Researcher: What surface of the target does the binder cover?

Modeller: The target is a BTB domain-containing protein from Mycena, possibly just one domain of it. The binder covers a hydrophobic patch formed by helices and strands, bordered by loops and acidic side chains.

Researcher: The target sequence is: MDLVRAEGLWFEDCGLIIQAENVLFRVSRDFLAARSSIFEDMLSLPTPRDAERMNGCPFVRLPDSAENFAAFLKALVYSE

The starting design, an 86-residue helical minibinder, is: SEEEIEKLVEEVVARAPPGEELAYRITANVATAFVRARMKTAAEYEEAEAAFKRRLSKVPPTPANDMRRAVLEHGIRVHQILKAEQ

Backbone model:
């Protein structure tokens, strides 16, 4: 199954790329850390030198469904 | 093993207030992914566990911090599982 970009959750700044199922999400690390103390905690550590990257951005895979992650991320990004 | 980590994720989710189960699950899975990335370099895996412990020690045990603390504790446990498997 081909990889697709999540509509409305793909920001052009180099940041963090997250894959859930076949869907890719790209969000600014500073923005994530500002909106979530959990991302602040995770991103406070230096990226390992051999960390996996996609198009030069740090990259992680999650076992969550794309639908659930999209809903989670939209609430974080577009909250009041 | 992945089975052990999945069990730990379910423990994190079980602690969630009603309506927050998805957020607890996703953030626990994020922590697992970050621990796995750091555990690929033997020189840094002791530092990764210590970093989680240091951050946890600075987070007060209040209801508002419950998810943050649960996720940090989860990361420590995942580190310990992966270390034992080496």
């Amino acid at each position: 199954m081909d990889l697709v970009r999540a509509e409305g959750l793909w920001f052009e700044d180099c940041g963090l790329i997250i894959q859930a199922e076949n869907v890719l999400f790209r969000v600014s690390r500073d923005f994530l850390a500002a909106r979530s103390s959990i991302f602040e905690d995770m991103l406070s550590l230096p990226t390992p030198r051999d960390a996996e990257r996609m198009n030069g951005c740090p990259f992680v895979r999650l076992p969550d469904s794309a639908e659930n992650f999209a809903a989670f991320l939209k609430a974080l990004v577009y909250s009041e | 093993s992945e089975e052990e980590i999945e069990k730990l994720v379910e423990e994190v989710v079980a602690r969630a207030p009603p309506g927050e189960e998805l957020a607890y699950r996703i953030t626990a899975n994020v922590a697992t992914a970050f621990v796995r990335a750091r555990m690929k370099t033997a020189a840094e895996y002791e530092e990764a566990e210590a970093a989680f412990k240091r951050r946890l020690s600075k987070v007060p045990p209040t209801p508002a911090n419950d998810m943050r603390r649960a996720v940090l504790e989860h990361g420590i446990r995942v580190h310990q599982i992966l270390k034992a498997e080496q």

How do they fit together?

Modeller: The binder's second helix lies across target I38, F39, M42, L62 and F72, while its third and fourth helices flank target D41. All structures and outcomes here are predictions, with no measured affinities behind them.

Researcher: Taking the start as the running best, how does A37→L/F52→M/R68→H look for binding?

Modeller: Poor; predicted binding deteriorates. Binder H68 hydrogen-bonds to target D41, where arginine makes a salt bridge. Binder M52 keeps the contacts with target M42 and L45, and binder L37 only grazes the target. The lost charge pairing may matter, though it isn't tested alone.

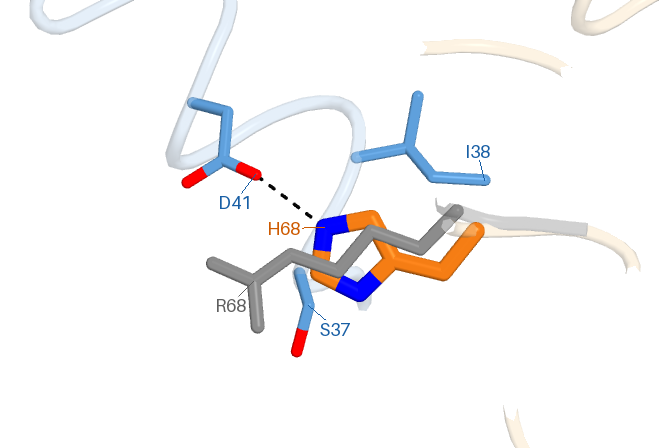
R68→H beside target S37, I38 and D41, with the old side chain gray, the new one orange and target residues blue. Dashes in these pictures mark polar contacts in a single prediction; some don't hold up in repeat predictions, and the text doesn't count them.

Researcher: Claim: the L22→Q/V71→I/L72→F variant and the running best are predicted to bind about equally. True or false?

Modeller: False; the variant is predicted to bind far worse. Binder Q22 trades packing for a hydrogen bond with target N68. Binder I71 and F72 still meet target I38 and D41, but binder T27 and A31 lose contacts. Extra bulk on the fourth helix may unseat the second.

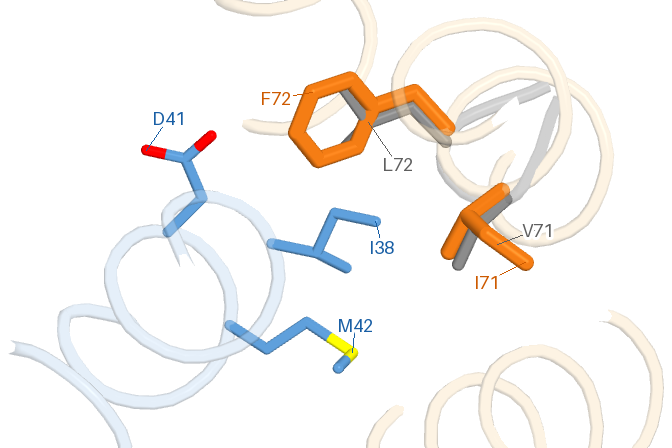
L72→F and V71→I near target I38, D41 and M42.

Researcher: Tell me whether R38→M/F52→I/R68→A leaves the binder binding better or worse than the running best.

Modeller: Far worse, by prediction. Binder M38 lies along the target loop, but its side chain cannot donate arginine's hydrogen bond to the P46 backbone. Binder I52 loses target M42 and L45, and binder A68 gives up the salt bridge to target D41. Any of these could contribute.

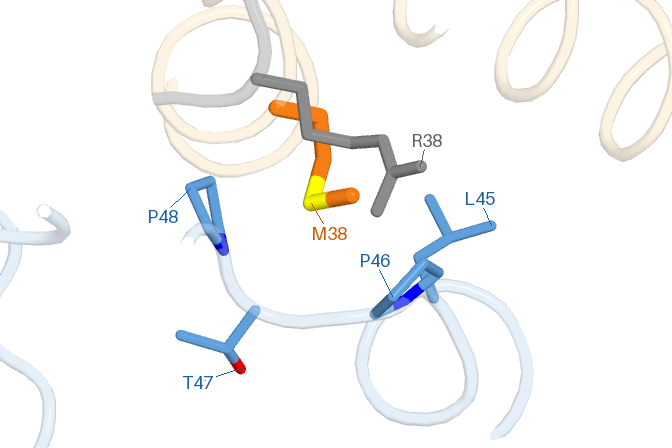
R38→M near target L45, P46, T47 and P48.

Researcher: How does F52→H/R68→T/V71→L look?

Modeller: Very poor; modelled binding falls sharply. Binder H52, more polar than phenylalanine, hardly reaches target M42 and leaves L45. Binder T68 is short and neutral, so the salt bridge to target D41 goes. Binder L71 still meets target I38.

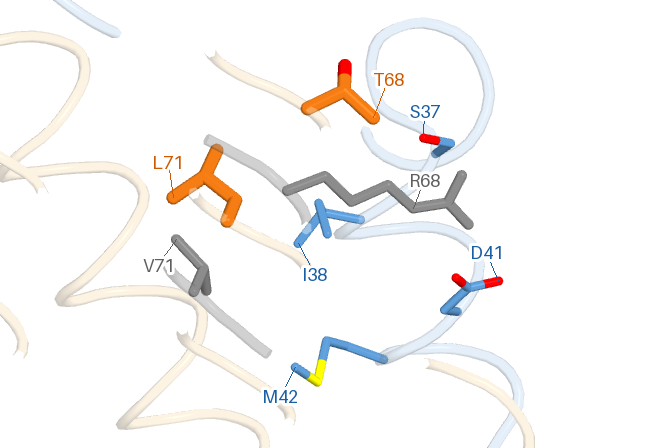
R68→T and V71→L near target S37, I38, D41 and M42.

Researcher: Claim: N29→H/V71→L/L72→F matches the running best in predicted binding. True or false?

Modeller: False; it comes out far worse. Binder H29 keeps the hydrogen bond to target D64, and binder L71 adds target M42 to I38. Yet binder I26, T27 and A31 each lose a contact. As before, enlarging binder positions 71 and 72 together may disturb the second helix.

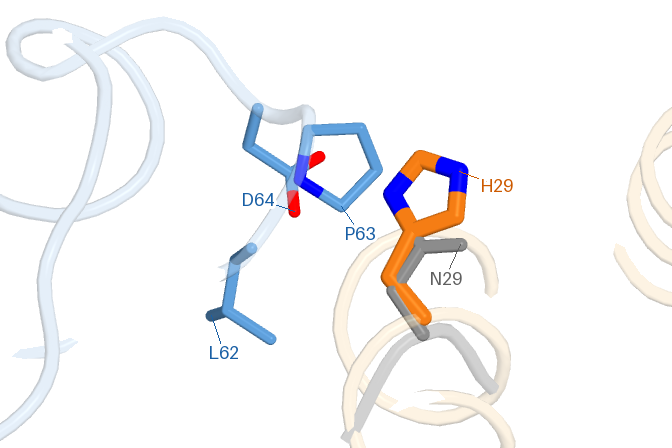
N29→H near target L62, P63 and D64.

Researcher: Does A23→V/I26→L/R68→N leave binding better or worse?

Modeller: Much worse, the prediction says. Binder V23 stays on target F72, but leucine at binder position 26, branched differently from isoleucine, exchanges target F69 for N68. Binder N68 hydrogen-bonds to target S37 and no longer pairs with D41. Both aromatic packing and charge pairing may suffer.

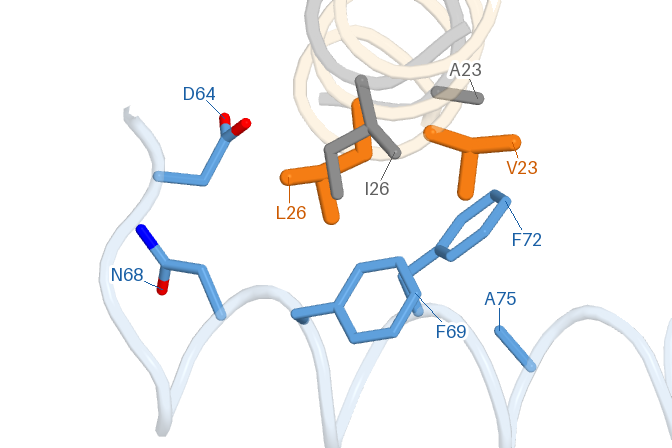
I26→L and A23→V near target D64, N68, F69, F72 and A75.

Researcher: What is the outlook for R25→N/N29→Y/R38→W?

Modeller: Very poor; predicted binding drops steeply. No reliable placement emerges, so the new contacts can't be read. In the running best, binder R25 just brushes target D64, while binder N29 and R38 hydrogen-bond to target D64 and the P46 backbone. Large rings may fit those polar sites badly, but that is conjecture.

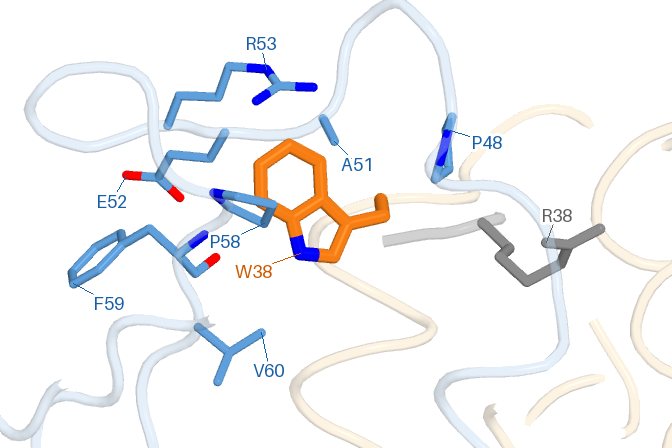
R38→W, with the variant laid onto the earlier design's pose, near target P48, A51, E52, R53 and P58 to V60.

Researcher: Claim: R25→Y/M67→Y/V71→W and the running best should bind about equally. True or false?

Modeller: False; the variant is computed to bind far worse. Binder Y67 and W71 still meet target I38, and binder Y25 remains marginal. Binder F34 gains contacts, but binder R38 loses its backbone hydrogen bond and comes near the like charge of target R29. The bulky rings may force a different seating.

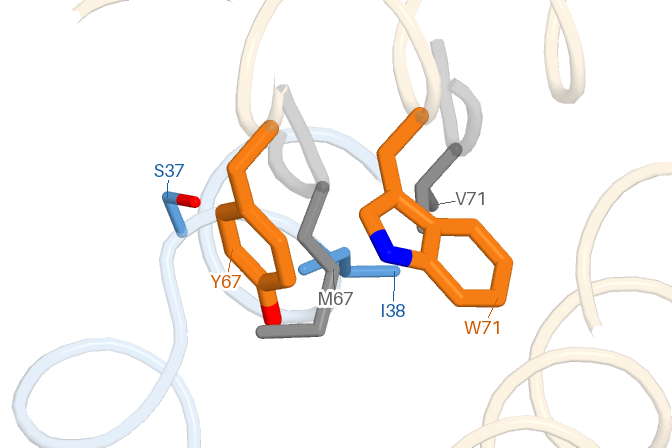
M67→Y and V71→W near target S37 and I38, with the old binder laid onto the new pose.

Researcher: Tell me whether T27→N/E44→Q/A51→F binds better or worse than the running best.

Modeller: Better, as predicted here, and all three edits enter the running best. Binder F51 rests on target S44 and L45, whereas alanine scarcely reaches L45. Binder N27 keeps threonine's contacts with target I38 and F72. Binder Q44 brushes target P48 and removes a negative charge near an acidic loop. Covering the leucine is a plausible gain, though no edit is isolated.

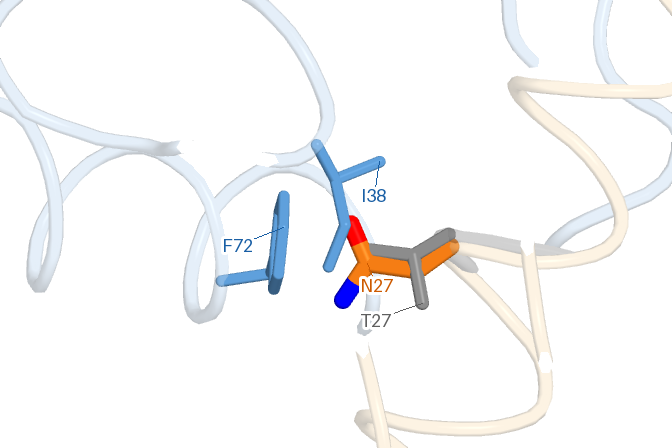
T27→N near target I38 and F72.

Researcher: How does K40→S/F51→W/L72→Y look for binding?

Modeller: Poor; expected binding declines. Binder S40 and Y72 gain hydrogen bonds to target D50 and D41. However, binder W51 shifts from target S44 to D41 while keeping L45, and binder R55 loses its hydrogen bond to target S44. The larger rings may crowd this edge.

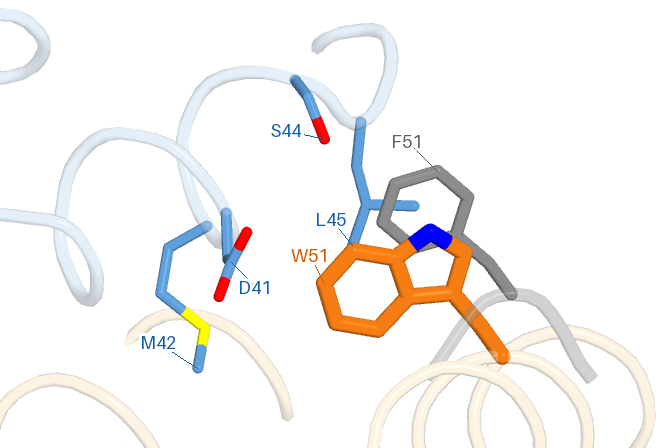
F51→W near target D41, M42, S44 and L45.

Researcher: Claim: R25→I/I26→M/R68→K leaves predicted binding about the same. True or false?

Modeller: False; it is worse. Binder I25 stays peripheral, binder M26 keeps isoleucine's partners and adds target D64, and binder K68 preserves the salt bridge to target D41. Binder R55 loses its hydrogen bond to target S44, and binder L72 leaves target D41. The edited residues' own contacts don't explain the decline.

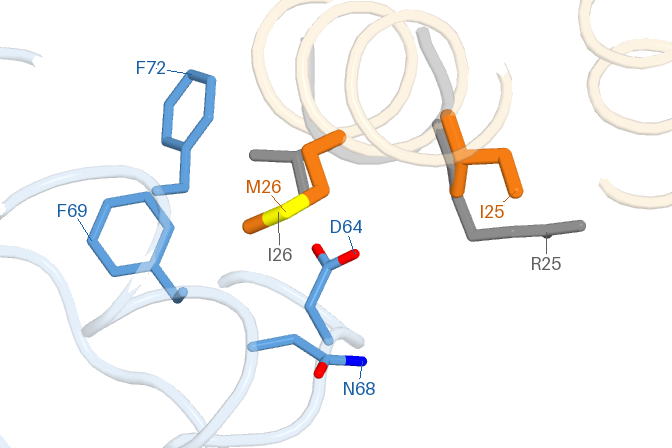
I26→M and R25→I near target D64, N68, F69 and F72.

Researcher: Is N29→H/R55→K/L72→Y better or worse than the running best?

Modeller: Worse in the prediction. Binder H29 retains the hydrogen bond to target D64, and binder Y72 adds one to target D41. Binder K55 keeps the salt bridge to target D41 but misses S44, which arginine's broader tip also reaches. Lost packing on target L16 and M42 may contribute too.

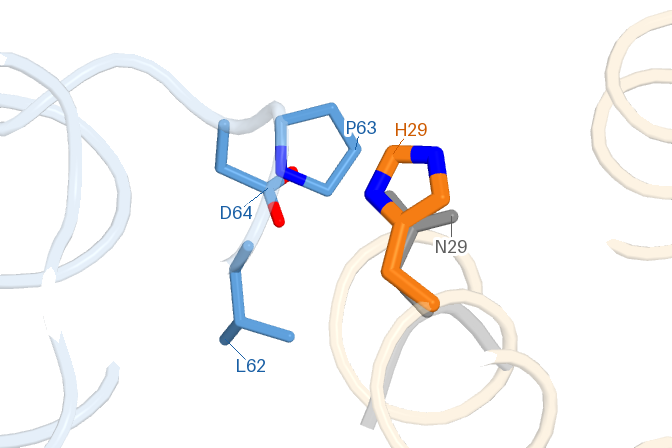
N29→H beside target L62, P63 and D64.

Researcher: How does I26→Y/F34→I/R55→Y look?

Modeller: Very poor; computed binding weakens greatly. Binder F34 spans target L16, F39, M42 and L43, but isoleucine reaches only M42, probably leaving a hydrophobic hollow unfilled. Binder Y26 loses target F69. Binder Y55 hydrogen-bonds to target S44 but has no charge to pair with D41.

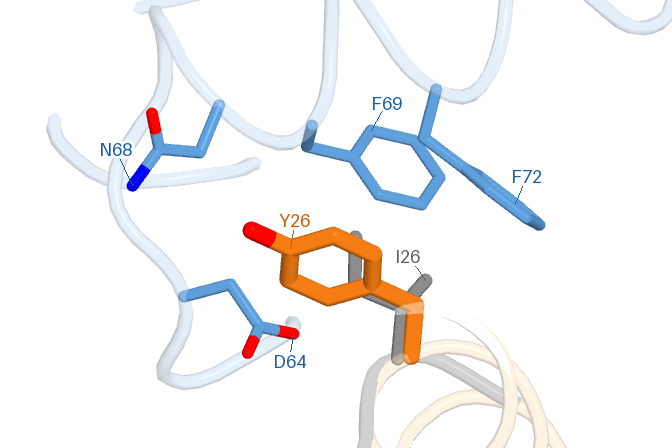
I26→Y near target D64, N68, F69 and F72.

Researcher: Claim: F34→V/R38→V/R68→T is modelled to bind about as well as the running best. True or false?

Modeller: False; it fares far worse. Binder V34 likewise retains only target M42. Binder V38 forfeits arginine's hydrogen bonds to target T47 and the backbone of M42, L45 and P46. Binder T68 bonds to target S37 but loses the D41 salt bridge. All three side chains seem too short for their former partners.

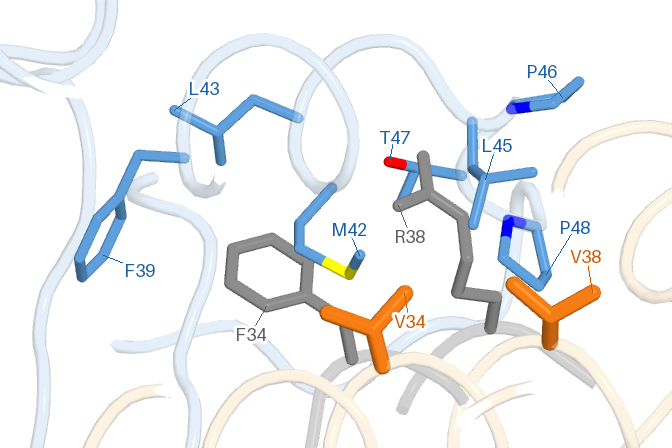
F34→V and R38→V near target F39, M42, L43 and L45 to P48.

Researcher: Tell me whether L22→Q/V30→I/G75→V leaves binding better or worse.

Modeller: Better, by prediction, so these edits join the running best. Binder I30, one carbon larger than valine, keeps target F39 and L62 and also reaches F72. Binder V75 meets target M42, where glycine has no side chain to offer. Binder Q22 only skims target N68. Elsewhere, binder Q44 gains a hydrogen bond to target D50 and binder M67 leaves target I38. Fuller hydrophobic packing is the likely benefit, though the edits share the credit.

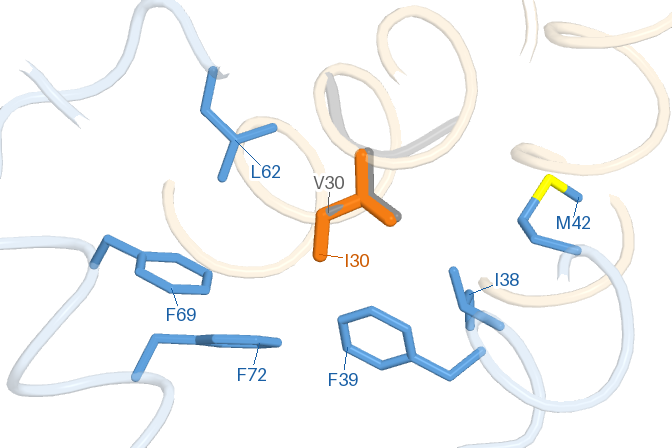
V30→I near target I38, F39, M42, L62, F69 and F72.

Researcher: How does E6→R/S57→A/E85→A look for binding?

Modeller: Unremarkable, with predicted binding about unchanged. These binder positions, on the first, third and fourth helices, have no lasting target contact before or after, which probably explains it. The edits are not kept.

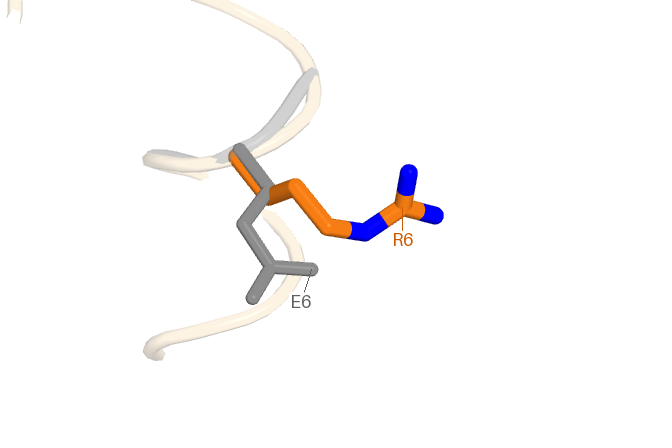
E6→R, with no target residue close enough to be drawn.

Researcher: Claim: A31→G/A37→K/L72→R and the running best have similar predicted binding. True or false?

Modeller: False; the variant is far worse. Binder K37 and R72 form salt bridges with target E52 and D41, but the lysine loses alanine's backbone hydrogen bond to target E52 and approaches the positive target R61. Binder G31 loosens its contact with target M42, and glycine tends to destabilize helices. Binder N27 and A33 also lose packing, which the new charge pairs apparently cannot offset.

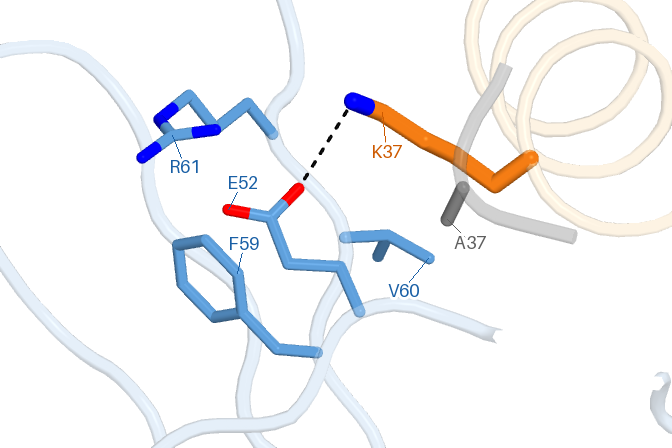
A37→K near target E52, F59, V60 and R61.

Researcher: Does R38→M/F51→L/R55→E leave binding better or worse?

Modeller: Worse, according to the prediction. Binder M38 keeps target P48 but loses arginine's hydrogen bonds. Binder L51 holds target L45 but not S44. Binder E55 replaces salt bridges to target E40 and D41 with a negative charge beside D41, which is probably repulsive.

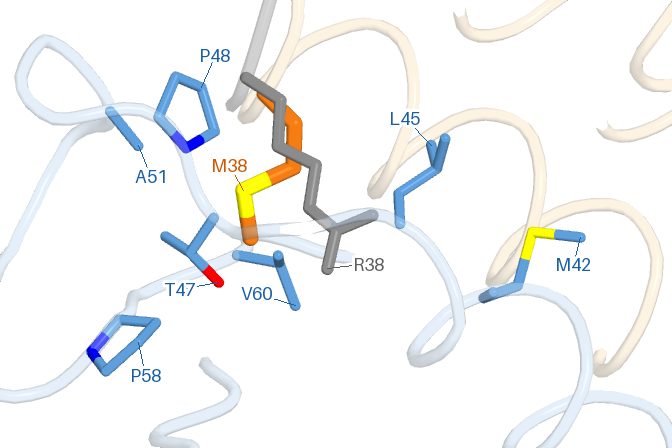
R38→M near target M42, L45, T47, P48, A51, P58 and V60.

Researcher: Which design is best overall?

Modeller: The one combining T27→N/E44→Q/A51→F with L22→Q/V30→I/G75→V. It is predicted to bind far better than the start, with a confidently modelled interface. Its sequence is: SEEEIEKLVEEVVARAPPGEEQAYRINANIATAFVRARMKTAAQYEEAEAFFKRRLSKVPPTPANDMRRAVLEHVIRVHQILKAEQ

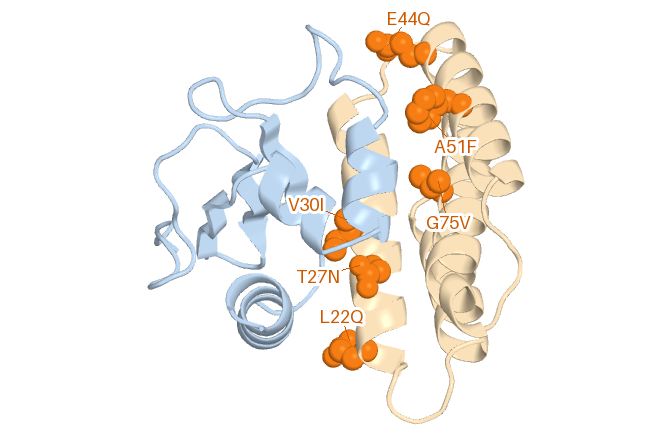
The whole final complex, with the target pale blue, the binder pale orange and side chains that differ from the start as orange spheres.

Researcher: What does this target want from a binder?

Modeller: The edits come in groups, so preferences at single positions are inferences. The predictions favor a snug hydrophobic center: binder I26 and I30 against target F69, F39 and F72, and the ring of binder F34 among target L16, F39, M42 and L43. Binder A31, F51, F52 and V75 complete the cover over target M42 and L45.

Around the rim, they favor arginine at binder position 38 for the target loop's backbone, and at binder positions 55 and 68 for target D41. Binder N29 suits target D64, and the small binder A37 sits against target V60 with a backbone hydrogen bond to E52.

They disfavor shrinking binder F34, replacing those arginines, placing an acid beside target D41, and enlarging binder V71 or L72. Added hydrogen bonds or salt bridges bring no predicted gain in designs that also give up existing packing.